# Recognizing a KTSC Domain: A Helical Minibinder Against Strands, Loops and a Small Helix

The target is a KTSC domain-containing protein from Pseudomonadota.

Target sequence: MQSVSSKAIDAIGYDPTTQRLRIIFRQGRTYDYCGVPAHIYEQFLRAASKGGFFNTHIDGRYQC

Starting binder, 82 residues: SRKRLEKIAKLMYKRMSLSDMARFLMTMNGIADGYDEAKLKKKAKRLIRKIAKKTGLKKEISSLSDDELSEFLMVLFEVMTQ

Predicted starting complex, target first:
């Protein structure tokens, strides 16, 4: 689990064995993405904007 | 008014799916970071119109001017992050 400093996002978790990405929002709400390659997760963590990266590379691609 | 927008936002938040929550919050996060703000603001407005249809709030959202819809994005974001 990786902490993220943001109004909307508390943390981002990733399990390389299952390729499941979890975004943890404020108030304890979570949403999972499935089949996320490790290199996408690594790029997401390094992104200057998590929301920007999500909209370009994750949205619409990895729904469970 | 702001109170009207808050009422609509609370109803939408109560009714929206987790998928749409995630999508909206991540789009607003990108806007807050200054990432391609104009493009993401346009996407957020399109998303709100789609969510309005799904949540029975089409009439309420379609009645908003573009400026009011811009304000609504911020109001919904505040409701969801309180």

Every structure and binding outcome described here was estimated by computation from predicted interfaces; none has been measured.

## The middle of helix 2 and its neighbor on helix 3

The first design combines L25T + K43L, one substitution on binder helix 2 and one on helix 3. Together they are predicted to be harmful, a plain loss against the starting design. In the start, L25 packs against the target's A8 and F25, while K43 contacts N55, hydrogen-bonds to it and forms a salt bridge with D59. The variant's pose is too uncertain to show what replaces these contacts. Leucine at 43 cannot carry the charge that pairs with D59, and threonine at 25 offers less greasy surface; either may contribute, and the pair does not separate them. The starting design remains the running best.

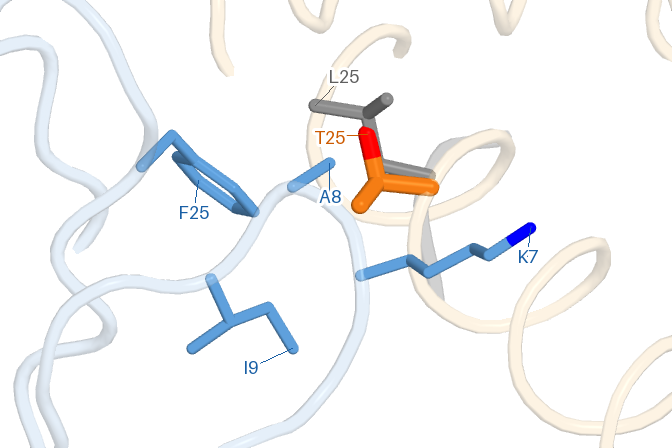
Binder substitution L25T, old side chain in gray and new one in orange, beside target residues K7, A8, I9 and F25 in blue. Each close-up shows one of several predicted models, with close polar atoms joined by dashes; a bond that most other predictions lack is treated as absent in the text.

The next design changes a single helix 2 residue, G30S. It is predicted to diminish binding by a large margin. G30 sits where the helix passes close to the target's S49, G51 and G52, making only slight contact with them. No reliable pose is predicted for the serine variant, so its contacts cannot be read. A likely reason is size: glycine has no side chain, and even a small one may be too much here. The running best keeps G30.

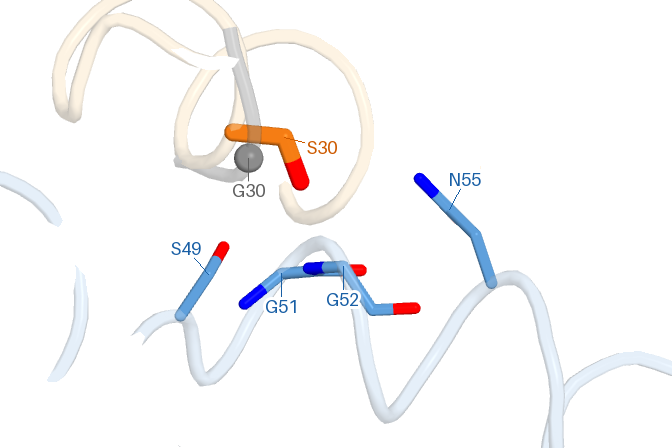
Binder substitution G30S beside target residues S49, G51, G52 and N55.

G30R + D33V alters two positions one helical turn apart. The predicted result is a large loss. Before the change, G30 lies lightly against S49, G51 and G52, and D33 packs on the target's S49 and hydrogen-bonds to it. The variant has no trustworthy placement. Arginine is far bulkier than glycine, and valine's side chain cannot hydrogen-bond to S49, so both changes are plausible culprits, though this design cannot apportion the blame. Neither is carried forward.

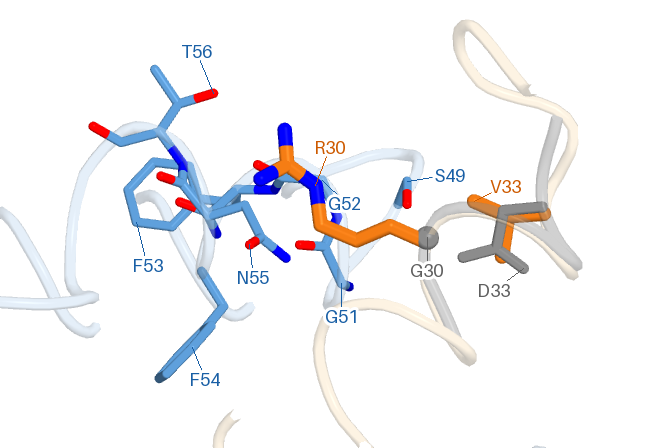
Binder substitutions G30R and D33V, laid onto the earlier design's pose, near target residues S49, G51, G52, F53, F54, N55 and T56.

T27L, also on helix 2, swaps a small polar residue for a larger hydrophobic one. It is predicted to be deleterious, again a plain loss. In the running best, T27 hydrogen-bonds to N55, a polar residue on the target's helix. The leucine version is not placed with confidence, but leucine's side chain has no hydrogen-bonding group, which probably leaves N55 without its partner. T27 stays.

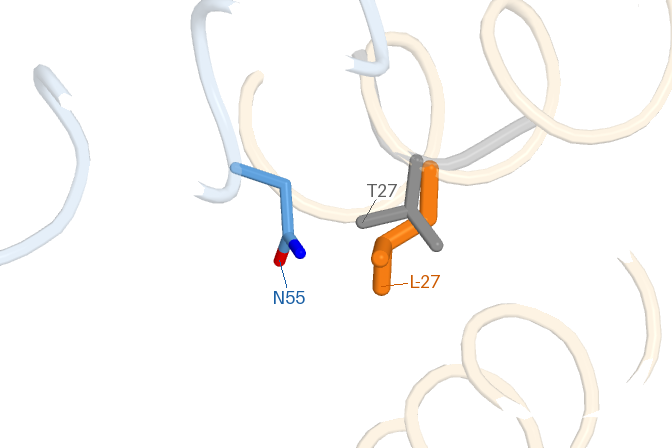
Binder substitution T27L beside target residue N55.

## The start of helix 2 and the loop that follows it

S19Y + Y35F joins a substitution near the start of helix 2 with one in the loop after that helix. The pair is predicted to be beneficial, a plain gain, and becomes the running best. S19 packs only on Y31, a strand residue of the target; Y19 keeps that contact and adds packing and a hydrogen bond to Q63. At position 35, phenylalanine gives up tyrosine's hydrogen bond to T56 but still packs on S49 and G52. The backbone of binder residue M26 also gains a hydrogen bond to N55. The larger, aromatic Y19 may account for the improvement through its added reach, but the two substitutions are not tested apart.

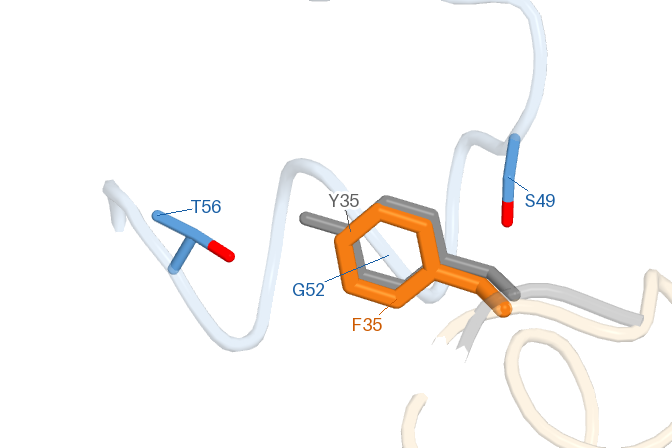
Binder substitution Y35F beside target residues S49, G52 and T56.

N29Y replaces a polar helix 2 residue with a large aromatic one. The prediction is essentially neutral, so the running best does not change. N29 hydrogen-bonds to the target's S6 and to the backbone of G51, and packs on G51. Y29 keeps only the bond to S6. Elsewhere, binder residue L18 picks up packing on R29, while A22 loses its contact with Y31 and F77 loses K7 and A8. On contacts alone one might expect a loss, so the even result is not fully explained.

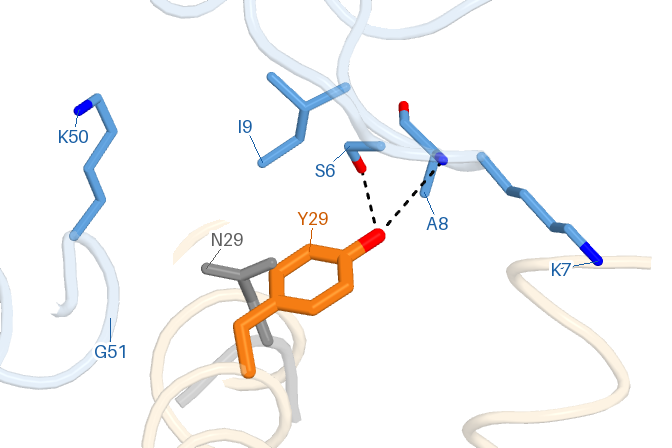
Binder substitution N29Y beside target residues S6, K7, A8, I9, K50 and G51.

## The charge at D59 and the greasy patch under helix 5

R23E + F77H touches two separate regions, helix 2 and helix 5. It is predicted to be harmful, with a large loss. R23 packs on the target's D59 and forms a salt bridge with it; F77 packs on K7 and A8 in a target loop. With no dependable pose for the variant, the new contacts remain unknown. Glutamate puts a negative charge where D59 already has one, so repulsion is a reasonable inference. Histidine is also more polar than phenylalanine, and the pair leaves each share of the damage open. Both original residues are kept.

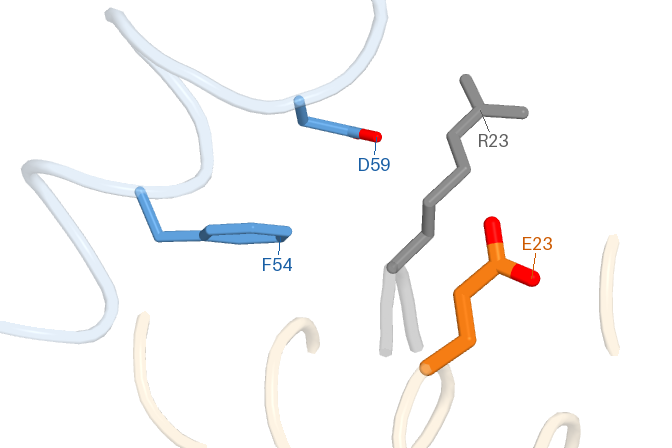
Binder substitution R23E beside target residues F54 and D59.

## The close approach at positions 30 and 27

G30Q returns to the glycine of helix 2, this time with a long, uncharged polar side chain. A large loss is predicted. As before, the glycine lies lightly against S49, G51 and G52, and the replacement yields no confident placement. Glutamine could in principle hydrogen-bond, yet that does not rescue the design; its bulk is the likelier problem. The running best is unchanged.

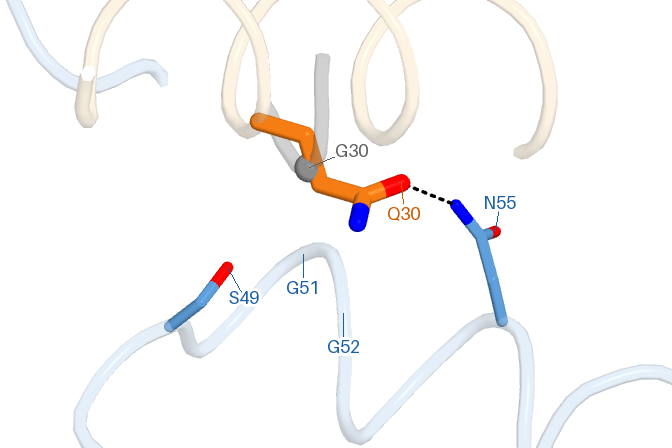
Binder substitution G30Q beside target residues S49, G51, G52 and N55.

G30K puts a long, positively charged side chain at the same position. It, too, is predicted to diminish binding greatly. The starting contacts are the same light touches on S49, G51 and G52, and the lysine variant cannot be positioned reliably. Lysine and glutamine differ in charge but share length, which fits the inference that space, rather than charge, is limiting. Glycine is retained.

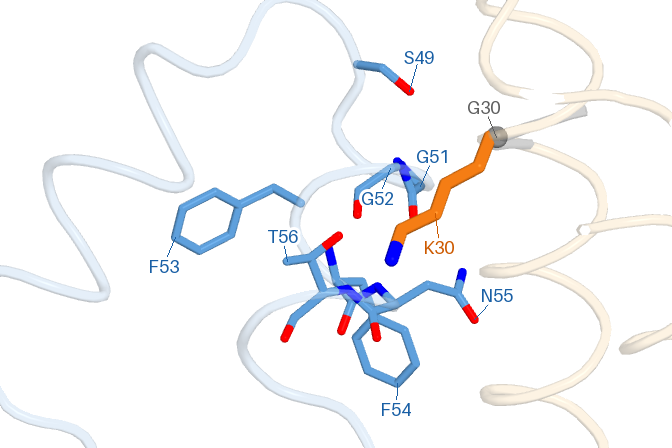
Binder substitution G30K, laid onto the earlier design's pose, near target residues S49, G51, G52, F53, F54, N55 and T56.

T27S makes a subtle change on helix 2, removing one methyl group while keeping the hydroxyl. The predicted effect is a large loss. T27 hydrogen-bonds to the target's N55, and serine could in principle do the same, but the variant's pose is not confident enough to tell. Losing hydrogen-bonding ability therefore cannot be the explanation here. The missing methyl may matter, although the contacts do not show how. T27 remains in the running best.

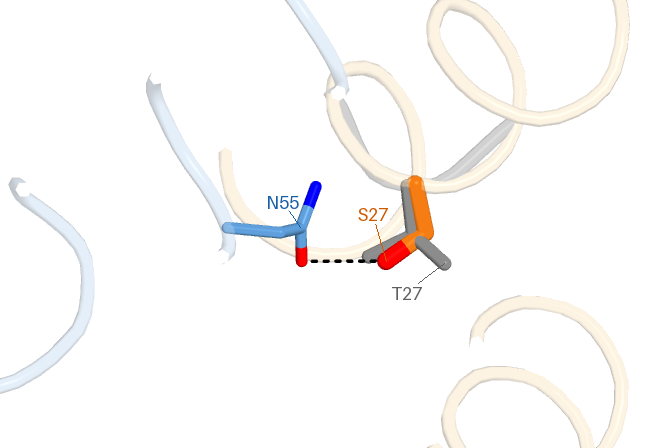
Binder substitution T27S beside target residue N55.

G30A tries the smallest side chain that can replace glycine's hydrogen. It is predicted to be deleterious, a plain loss. This time the pose is readable: A30 packs on G51, where glycine made only slight contact. Around it, N29 loses its hydrogen bond to the backbone of G51, A22 loses Y31 and M26 loses F25, while L18 gains R29. One extra methyl group apparently costs more in neighboring contacts than it adds. The running best keeps its glycine.

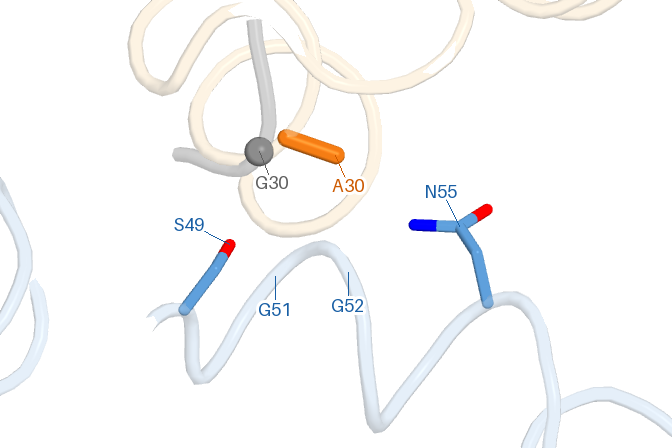
Binder substitution G30A beside target residues S49, G51, G52 and N55.

## D59 and N55, between helices 2 and 3

R23E + L40F pairs the charge reversal on helix 2 with a larger hydrophobic residue on helix 3. Predicted binding falls by a large margin. R23 holds D59 through packing and a salt bridge, and L40 packs on N55; the variant has no confident pose to compare. Glutamate facing D59 again suggests repulsion between like charges. R23E has now appeared in two losing pairs, which raises suspicion without proving its effect, and L40F cannot be judged separately. R23 and L40 both stay.

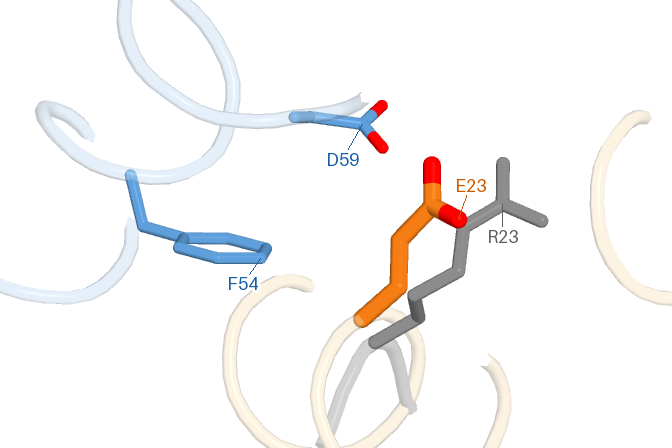
Binder substitution R23E beside target residues F54 and D59.

## Helix 1 and the far end of helix 5

Y13A trims a large aromatic residue on helix 1 down to a methyl group. It is predicted to boost binding by a large margin and becomes the running best. Y13 hydrogen-bonds to the target's Q27 and R29 and packs on R29, whereas A13 barely reaches R29. Other contacts shift: M21 now packs on F25 and the backbone of V79 hydrogen-bonds to Q27, while L25 loses A8 and the backbone of M26 loses its bond to N55. These changes do not clearly explain so large a gain. Relief of crowding by the smaller side chain is possible, but it remains a guess.

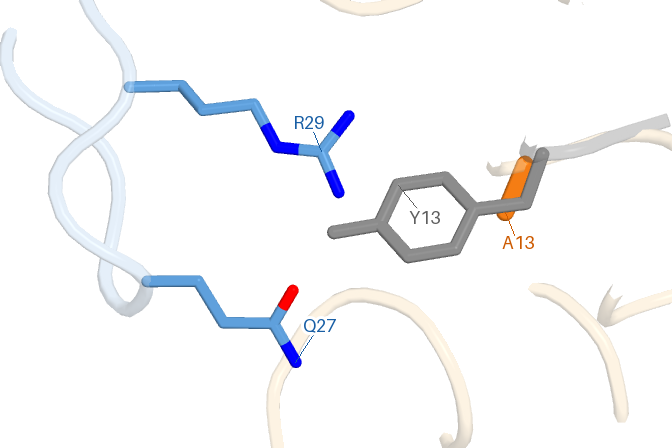
Binder substitution Y13A beside target residues Q27 and R29.

V79Y places a bulky aromatic residue near the end of helix 5. It is predicted to be neutral. In both versions the contact is the same, a hydrogen bond from the binder's backbone at position 79 to Q27. Because the backbone makes this bond, the side chain's identity may matter little. The running best keeps valine.

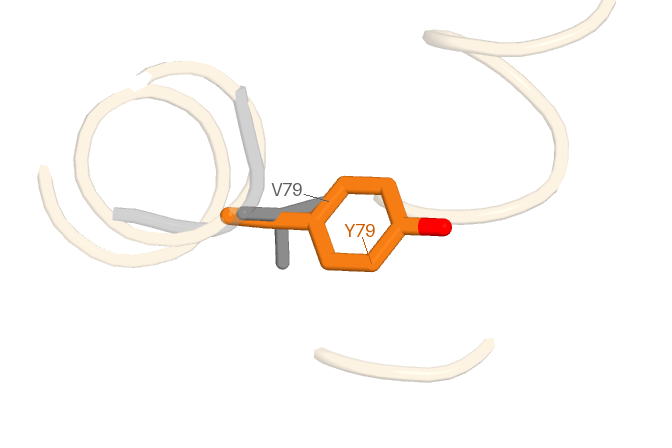
Binder substitution V79Y, with no target residue close enough to be drawn.

## Helix 2 between the S6–A8 loop and the strands

N29D exchanges a neutral polar side chain for a negatively charged one of similar size. The prediction is helpful, a plain gain, and the design becomes the running best. N29 bonds to S6 and to the backbone of G51, and packs on G51. D29 keeps all of this and adds hydrogen bonds to the backbone of K7 and A8, along with packing on A8. Nearby, A32 gains packing on K7 and the backbone of M26 regains its bond to N55, while T81 loses A8. The richer hydrogen bonding is a likely source of the improvement.

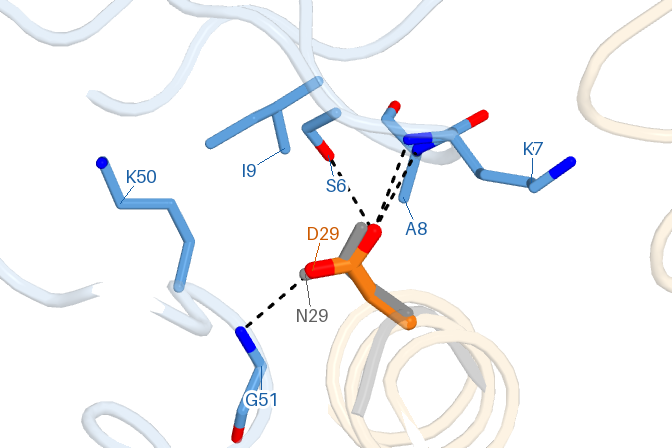
Binder substitution N29D beside target residues S6, K7, A8, I9, K50 and G51.

L18K changes a hydrophobic residue at the start of helix 2 to a charged one. It is predicted to be harmless, with no meaningful change. L18 packs on the target's R29 and Y31; K18 keeps Y31 but loses R29. Two positive charges would tend to avoid each other, which may explain the lost contact, yet the overall prediction barely moves. Leucine is retained.

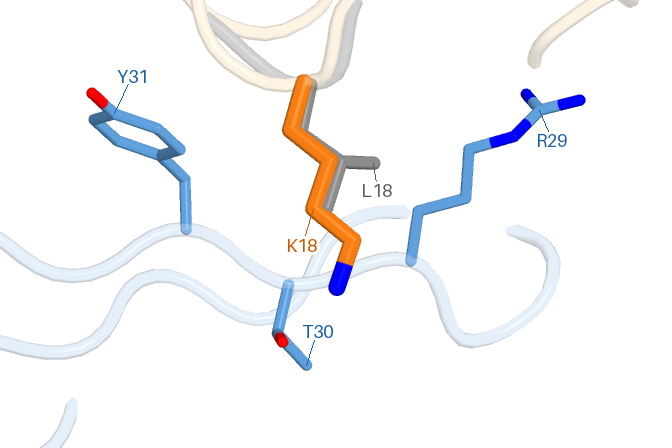
Binder substitution L18K beside target residues R29, T30 and Y31.

## The assembled interface

The overall best is therefore the design carrying Y13A, S19Y, N29D and Y35F. It is predicted to bind far better than the start, and its modelled interface is confident.

Final binder: SRKRLEKIAKLMAKRMSLYDMARFLMTMDGIADGFDEAKLKKKAKRLIRKIAKKTGLKKEISSLSDDELSEFLMVLFEVMTQ

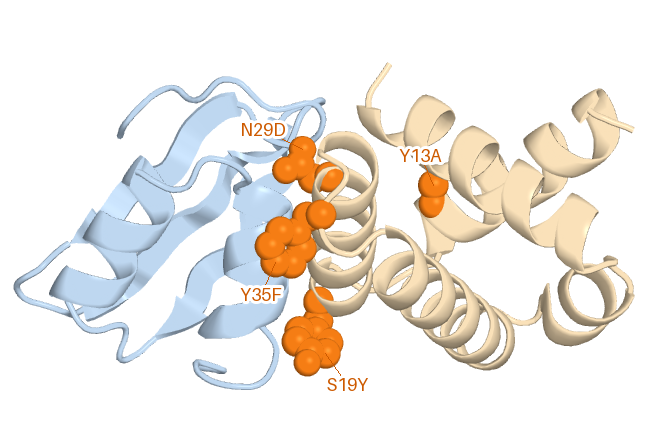
The whole final complex, target in pale blue and binder in pale orange, with side chains that differ from the start shown as orange spheres.

## What this target wants from a binder

The predictions favor a binder whose helix 2 carries most of the interface. At its center, M26 offers a flexible hydrophobic side chain to I9, F25, F44, K50 and F54; it was never varied, so its importance is inferred from contacts alone.

Position 30 gives the clearest lesson: keep glycine. Alanine, serine, glutamine and lysine are each predicted to be harmful alone, and arginine fails in a pair. Position 27 favors threonine, since both leucine and serine lose. Position 29 favors aspartate, which reaches S6 and the backbone of K7, A8 and G51; asparagine is predicted to be weaker, and tyrosine merely matches asparagine.

Near D59, positive side chains at 23 and 43 are the sensible choice. Replacing either coincides with a loss, but always alongside another substitution. The same caution covers the hydrophobic residues L25, L40 and F77, and D33 opposite S49. Tyrosine at 19 with phenylalanine at 35 is favored as a pair.

At position 13, small alanine is strongly favored over tyrosine, for reasons the contacts leave unclear. Positions 18 and 79 tolerate the changes tried. Above all, the predictions advise against adding bulk where helix 2 meets S49, G51 and G52, and against placing negative charge opposite D59.